# Sequence changes in a minibinder for the ClpP protease subunit

The target is the ATP-dependent Clp protease proteolytic subunit from Bacillota.

Target sequence: MTVPTTRTATAAGYMTSDCLSEEFSRRRIYITEEITDSMAAGICCQINHLASLTNDDITLWIMSPGGSVSAGSAILDTMNSCGCEFRTIVMGTAASMAAVIASSGTKGKRYIGSNSGMMIHQALGGFSGQTADILRTAQYIEKVNNRLYGILAANTGMSMEKIATDCDRDYHLNADEAIEYGLVDQIFNSFEE

Starting binder: MRARPRRFSLEVLEDILEEVDQYFVDNGLSSSRLYDLKIVFEDGIVYVYTEDDLENPILIIEY

The two are predicted to dock like this:
Amino acid sequence: MTVPTTRTATAAGYMTSDCLSEEFSRRRIYITEEITDSMAAGICCQINHLASLTNDDITLWIMSPGGSVSAGSAILDTMNSCGCEFRTIVMGTAASMAAVIASSGTKGKRYIGSNSGMMIHQALGGFSGQTADILRTAQYIEKVNNRLYGILAANTGMSMEKIATDCDRDYHLNADEAIEYGLVDQIFNSFEE
Amino acid sequence: MRARPRRFSLEVLEDILEEVDQYFVDNGLSSSRLYDLKIVFEDGIVYVYTEDDLENPILIIEY
Repeated sequence: MTVPTTRTATAAGYMTSDCLSEEFSRRRIYITEEITDSMAAGICCQINHLASLTNDDITLWIMSPGGSVSAGSAILDTMNSCGCEFRTIVMGTAASMAAVIASSGTKGKRYIGSNSGMMIHQALGGFSGQTADILRTAQYIEKVNNRLYGILAANTGMSMEKIATDCDRDYHLNADEAIEYGLVDQIFNSFEE
Repeated sequence: MRARPRRFSLEVLEDILEEVDQYFVDNGLSSSRLYDLKIVFEDGIVYVYTEDDLENPILIIEY
């Protein structure tokens, strides 16, 4: 992501930074691309750094189509172990693993833009190979889905069965629907709140 | 009576593989277990391909 740089006068002269660095100094981390191993490692590094400084809230700004379940799981595990609470803010769309991350913010601190949406679905791709390989892969994917449904159920208060049924296909929610479903808590108005 | 919407499960996949096996039998082909298959799930529809023709599915199944 390319962002503008800034030049700020200080007592010692000028300091040059960019918009992402300025947001990071305010404990705001941007999840704004497909979730890959390298992206997740960067997010986890940022979380760990901020958590090492204070236990104040960390804000995750989320606009992402999702991606790798294992990469997203690394972000979730880091969030759970770092000792900070998380404010999550969905802007545009948080889909798939990004919806799981957004809904995993601290209860009462999960936000969505009024024109934004979320999407949840099962982890399902295609299968290829011989029958024995396909069945082995399918058994693994079933375990992955059950784990992700458990996370969503805990985040929303919905039953595992309802989550699994809704995630059978792409399940799109606008801002008000995402709040009603329990994926987020409220409409985001401004950082002053 | 109303059929429940199906979702992916091992049972669904096993049913699909049985249909693939029946397709091979019906067409006088070798065992389906000897072929490299590609199975694509798309909104309640399953497309089954063999490696020989990845553009034309041998089966289209509602699941």

All structures and changes in binding described here come from computation, not from measurement.

## Trial 1: Y35I/G44Q

Both replacements fall in binder loops, where Y35 grazes target G129 and Q130, and G44 grazes target R169. Predicted affinity is about the same, so the starting design remains the incumbent. I35 keeps the faint contacts and Q44 finds no steady partner. A few contacts shift elsewhere, but neither position seems to contribute much.

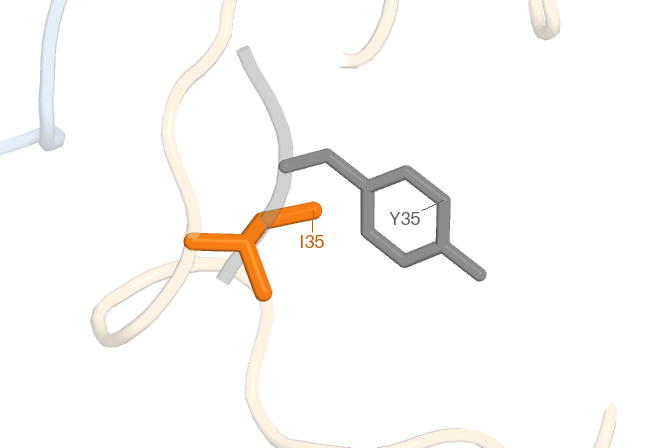
Y35I, with no target residue near enough to draw; close-ups show the old side chain in gray, the new one in orange and target residues in blue. Each close-up shows one of several predicted models, with close polar atoms joined by dashes; some don't hold up in repeat predictions, and the text doesn't count them.

## Trial 2: R4E/L17I

Binder R4 is a loop residue with no steady target contact, while L17, in the first helix, rests against target L135. The score does not separate this variant from the incumbent, which stays. E4 is also unengaged, and I17 touches target T131 as well as L135. That patch apparently accepts either shape of aliphatic side chain.

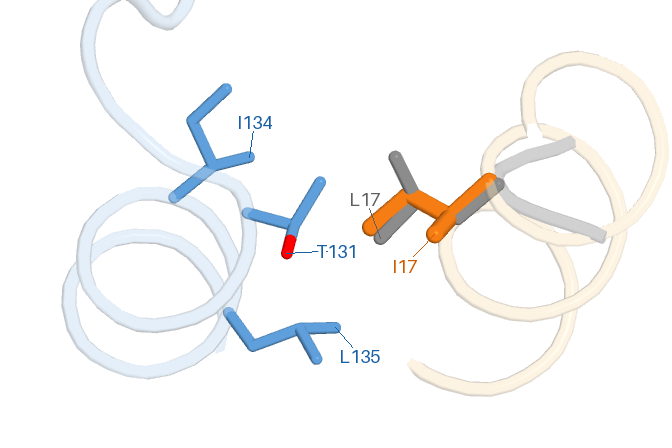
L17I beside target T131, I134 and L135.

## Trial 3: D36I/I39L

The binder's loop residue D36 lightly touches target G129 and Q130. I39, in the first strand, forms a backbone hydrogen bond with target F127 and leans on I134. The pair is inferior by the score and is dropped. No reliable bound arrangement emerges, so there are no new contacts to inspect, and this trial alone cannot say which replacement is responsible.

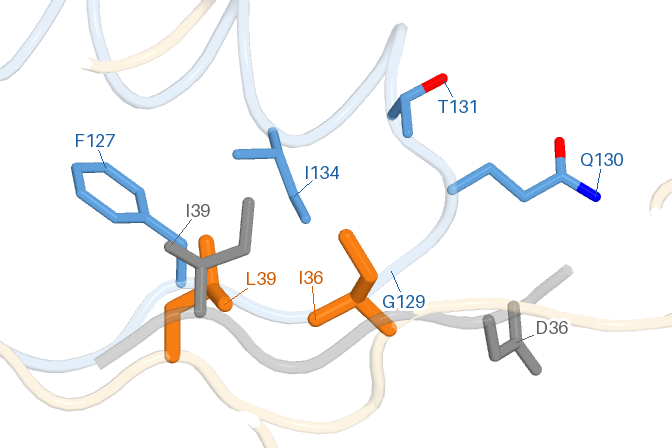
D36I and I39L with target F127, G129, Q130, T131 and I134.

## Trial 4: R6H/G44Q

These binder loop positions sit at the margin, R6 brushing target D168 and G44 brushing target R169. Predicted affinity hardly moves, and the incumbent stands. H6 still only brushes D168, and Q44 again has no lasting contact. The arginine's positive charge is probably doing little, despite the nearby aspartate.

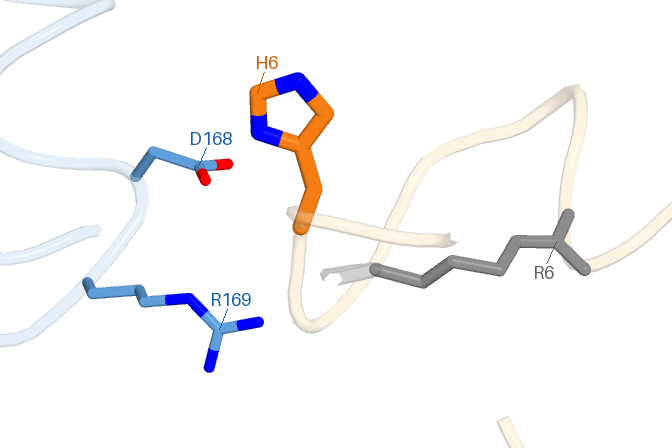
R6H near target D168 and R169, with the old binder overlaid on the new pose.

## Trial 5: L17A/L34F

Binder L17 lies against target L135, and L34, in a loop, just reaches target Q130. Predicted affinity is lower, and neither replacement is kept. The complex cannot be placed with confidence. Alanine may be too short to cover the hydrophobic patch that leucine and isoleucine both reach, though the bulkier F34 could also be at fault.

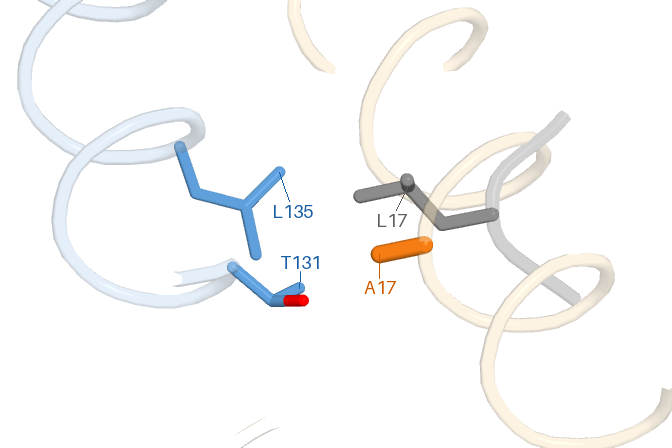
L17A facing target T131 and L135.

## Trial 6: S9T/D36A

In the binder's loops, S9 has a glancing contact with target E142, and D36 with target G129 and Q130. The variant is level with the incumbent by the score and is not adopted. T9 has no steady contact, while A36 settles against G129. The carboxylate at position 36 therefore looks dispensable.

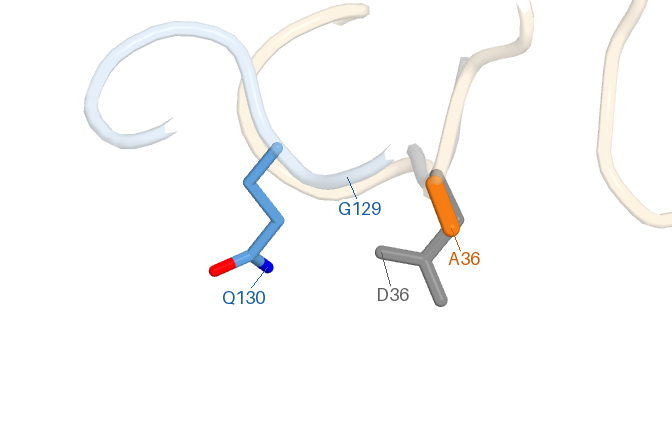
D36A next to target G129 and Q130.

## Trial 7: I39L

This replacement comes alone, at the binder strand position that hydrogen-bonds to the backbone of target F127 and touches I134. It is superior by the score and becomes the incumbent. L39 keeps the backbone bond but gives up the I134 contact, and binder F8 gains a backbone hydrogen bond to target D168. Leucine branches farther from the backbone, which might let neighboring residues settle better, but the contacts offer no clear explanation. Suspicion for trial 3 now falls on D36I.

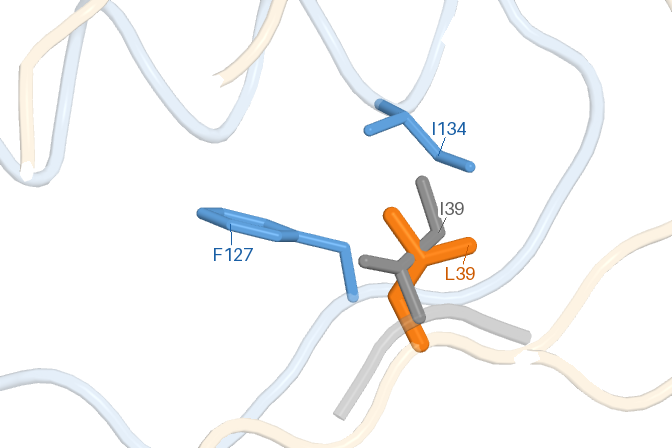
I39L with target F127 and I134.

## Trial 8: S9T/L13M

In the incumbent, binder S9 has no steady partner, and L13, in the first helix, sits against target F127, I134 and L135. Predicted affinity is higher, so both replacements carry forward.

M13 keeps F127 and I134 and trades L135 for A138, while T9 grazes E142. Binder R4 gains a salt bridge to target D168, and binder P5 meets target R169. The backbone bond from binder F8 moves from target D168 to Q122, and binder L10 stops packing against target E142. Flexible methionine may fit this hydrophobic surface better. S9T brought no gain alongside D36A, which hints at L13M as the cause without isolating it.

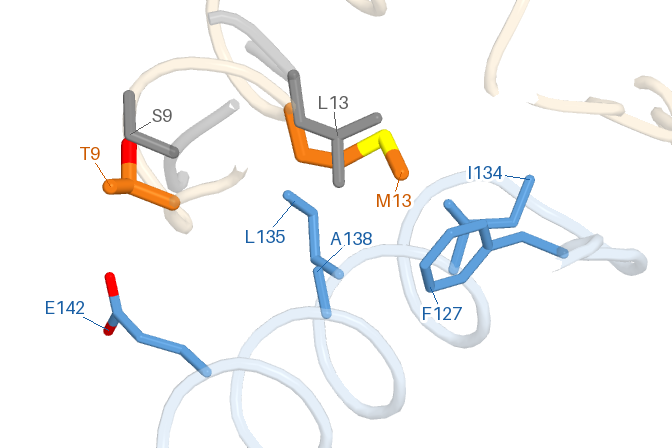
S9T and L13M among target F127, I134, L135, A138 and E142.

## Trial 9: L17T/F41A

Binder L17 now touches target T131, I134 and L135, and F41, on the first strand, covers target L124 and F127. Predicted affinity is far lower, and the incumbent is retained. No dependable pose results. Threonine is smaller and more polar than leucine, and alanine lacks the aromatic ring, so lost hydrophobic burial is the likely cause. How it divides between the two sites is unknown.

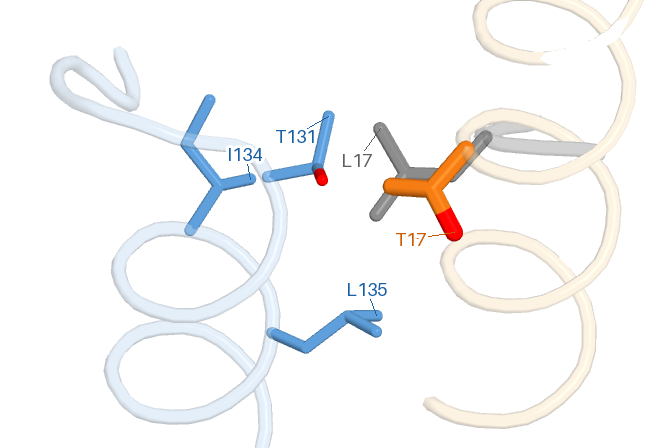
L17T opposite target T131, I134 and L135.

## Trial 10: V25L

V25 lies in the binder's first helix and makes no steady target contact. The score is essentially unchanged, so valine stays. L25 does not engage the target either, which probably explains why its extra carbon matters so little.

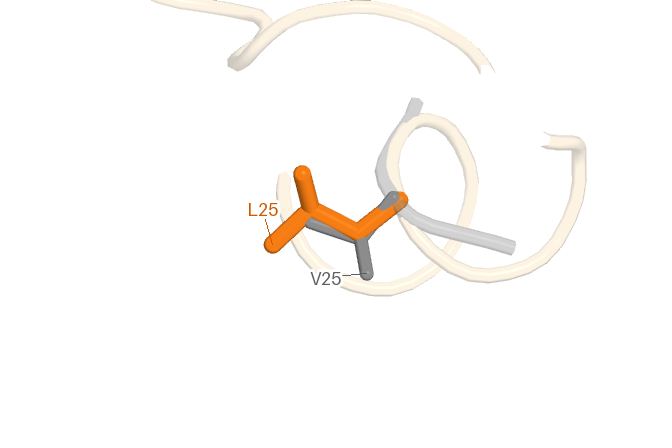
V25L, with no target residue close enough to be shown.

## Trial 11: L10M

Binder L10, in the first helix, lies against target A138 and Q139, and its backbone hydrogen-bonds to E142. Predicted affinity is comparable, and the replacement is set aside. M10 preserves all of this and adds packing against E142. Binder L37 picks up target I134, but the salt bridge from binder R4 to target D168 disappears. Either hydrophobic side chain seems adequate here.

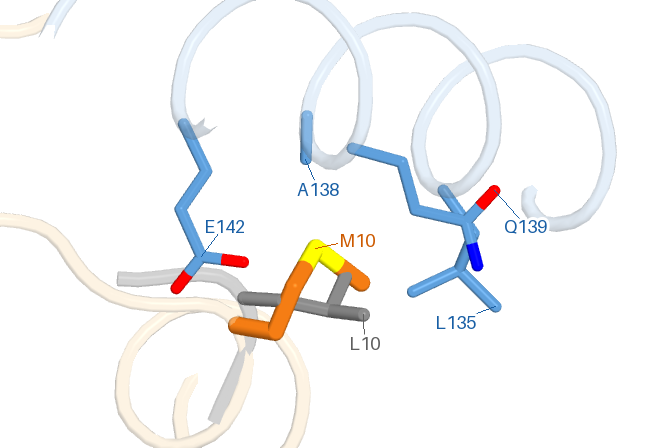
L10M with target L135, A138, Q139 and E142.

## Trial 12: L34S

The binder's loop residue L34 makes only slight contact with target Q130. By the score this is a tie, leaving the incumbent in place. S34 forms a backbone hydrogen bond to Q130, and binder L37 reaches target I134. A hydrogen bond at an exposed edge may be worth little, since it merely replaces one with water.

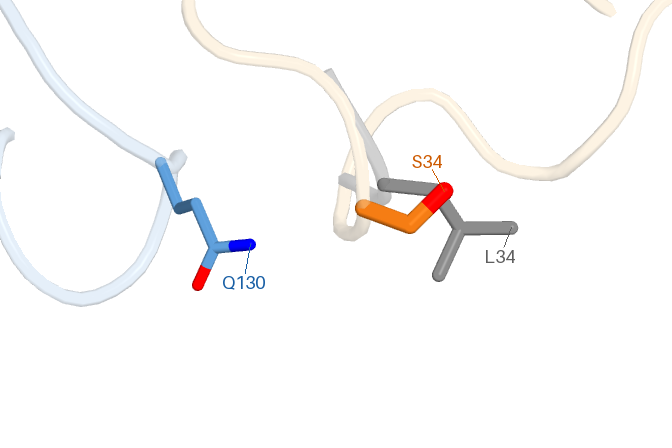
L34S beside target Q130.

## Trial 13: A3K

A3 sits in the binder's N-terminal loop without a steady target contact. The lysine variant is superior by the score and takes over as the incumbent. K3 has no steady partner either, so the contacts do not explain the gain. Long-range attraction to acidic target residues such as E161 and D168 is possible, but speculative.

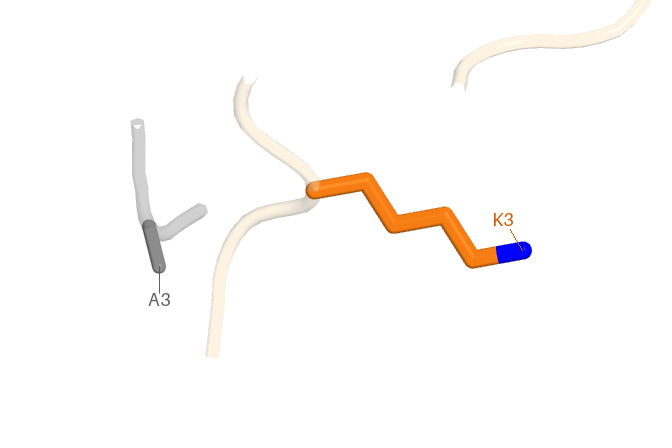
A3K, with the old binder overlaid on the new pose and no target residue near enough to draw.

## Trial 14: D36I

Here the only change is at binder D36, which skims target G129 and Q130. The variant is far inferior by the score and is discarded. As in trial 3, no trustworthy pose appears, and this time D36I alone is responsible. Since alanine was tolerated, lost charge is an unlikely reason. A bulky, β-branched side chain may instead crowd the target loop or disturb the neighboring backbone pairing between binder L37 and target G129.

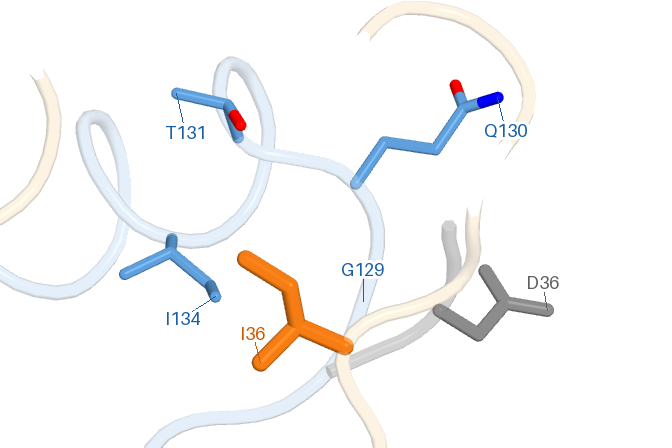
D36I near target G129, Q130, T131 and I134.

## Trial 15: R7Y

The binder's loop residue R7 forms a salt bridge with target E161 and rests on A164. Predicted affinity holds roughly steady, so arginine remains. Y7 loses the salt bridge but lies against both A164 and D168. Binder D43 gains a backbone hydrogen bond to target R169, which binder P5 no longer touches. The gains and losses plausibly cancel.

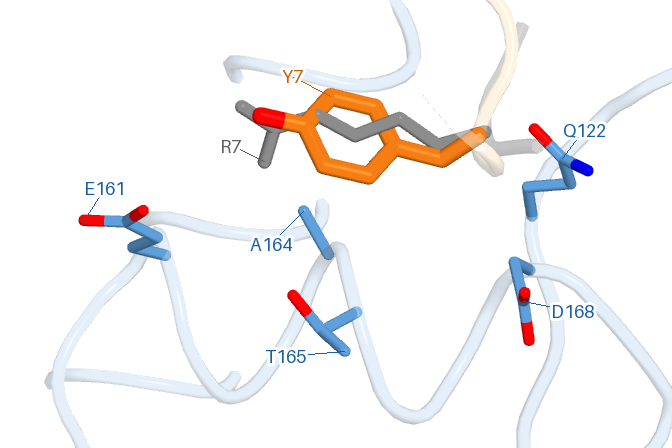
R7Y with target Q122, E161, A164, T165 and D168.

## Trial 16: R6Y/L29Y

Binder R6 and L29 are both in loops, and neither has a steady target contact in the incumbent. Predicted affinity is higher, and both replacements are kept.

Y6 lies against target D168 and R169, hydrogen-bonds to R169 and makes a backbone hydrogen bond to Q122, while Y29 stays unengaged. Binder R7 gains a hydrogen bond to target T165, and binder P5 loses R169. Tyrosine offers a broad ring and a hydroxyl, and removes a positive charge near R169. That makes R6Y the likelier contributor, although it is never tested alone.

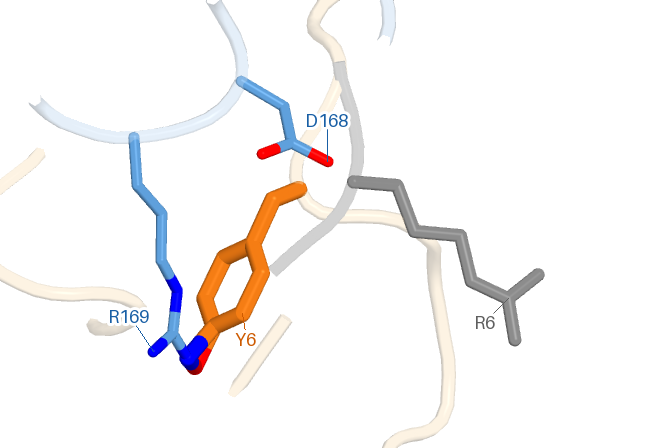
R6Y against target D168 and R169.

## The final design and what the target favors

The best design overall carries A3K/R6Y/S9T/L13M/L29Y/I39L. It is far superior to the start by the score, and its interface is predicted with confidence.

Final binder: MRKRPYRFTLEVMEDILEEVDQYFVDNGYSSSRLYDLKLVFEDGIVYVYTEDDLENPILIIEY

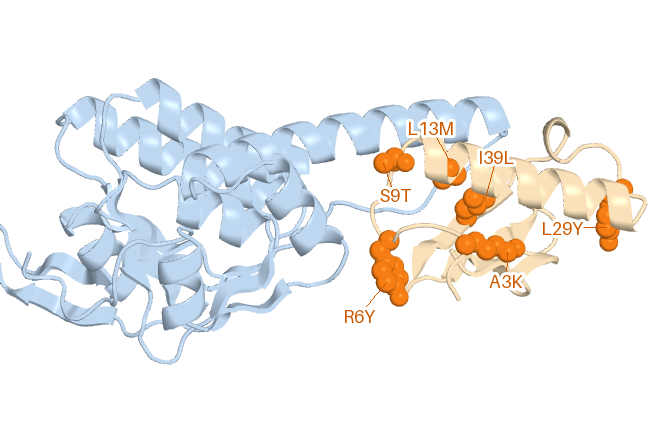
The final complex, with the target in pale blue, the binder in pale orange and the side chains that differ from the start as orange spheres.

The predictions favor hydrophobic cover for target L124, F127, I134, L135, A138 and I141. The binder supplies it with aromatic F8 and F41, leucine or methionine at 10, methionine at 13, and leucine or isoleucine at 17. Beside this patch, binder L37 and L39 pair backbone to backbone with target G129 and F127, and leucine is preferred to isoleucine at 39.

At the polar edge, the modelled interface favors long side chains that can both pack and hydrogen-bond. Binder Y6 meets target Q122, D168 and R169, while binder R7 meets target E161, A164 and T165, though tyrosine does about as well at 7. Lysine at 3 is favored for unclear reasons.

The clearest thing to avoid is isoleucine at binder position 36, where aspartate or alanine is tolerated. Shrinking the hydrophobic side chains at 17 and 41 also looks risky, although that evidence comes only from paired replacements.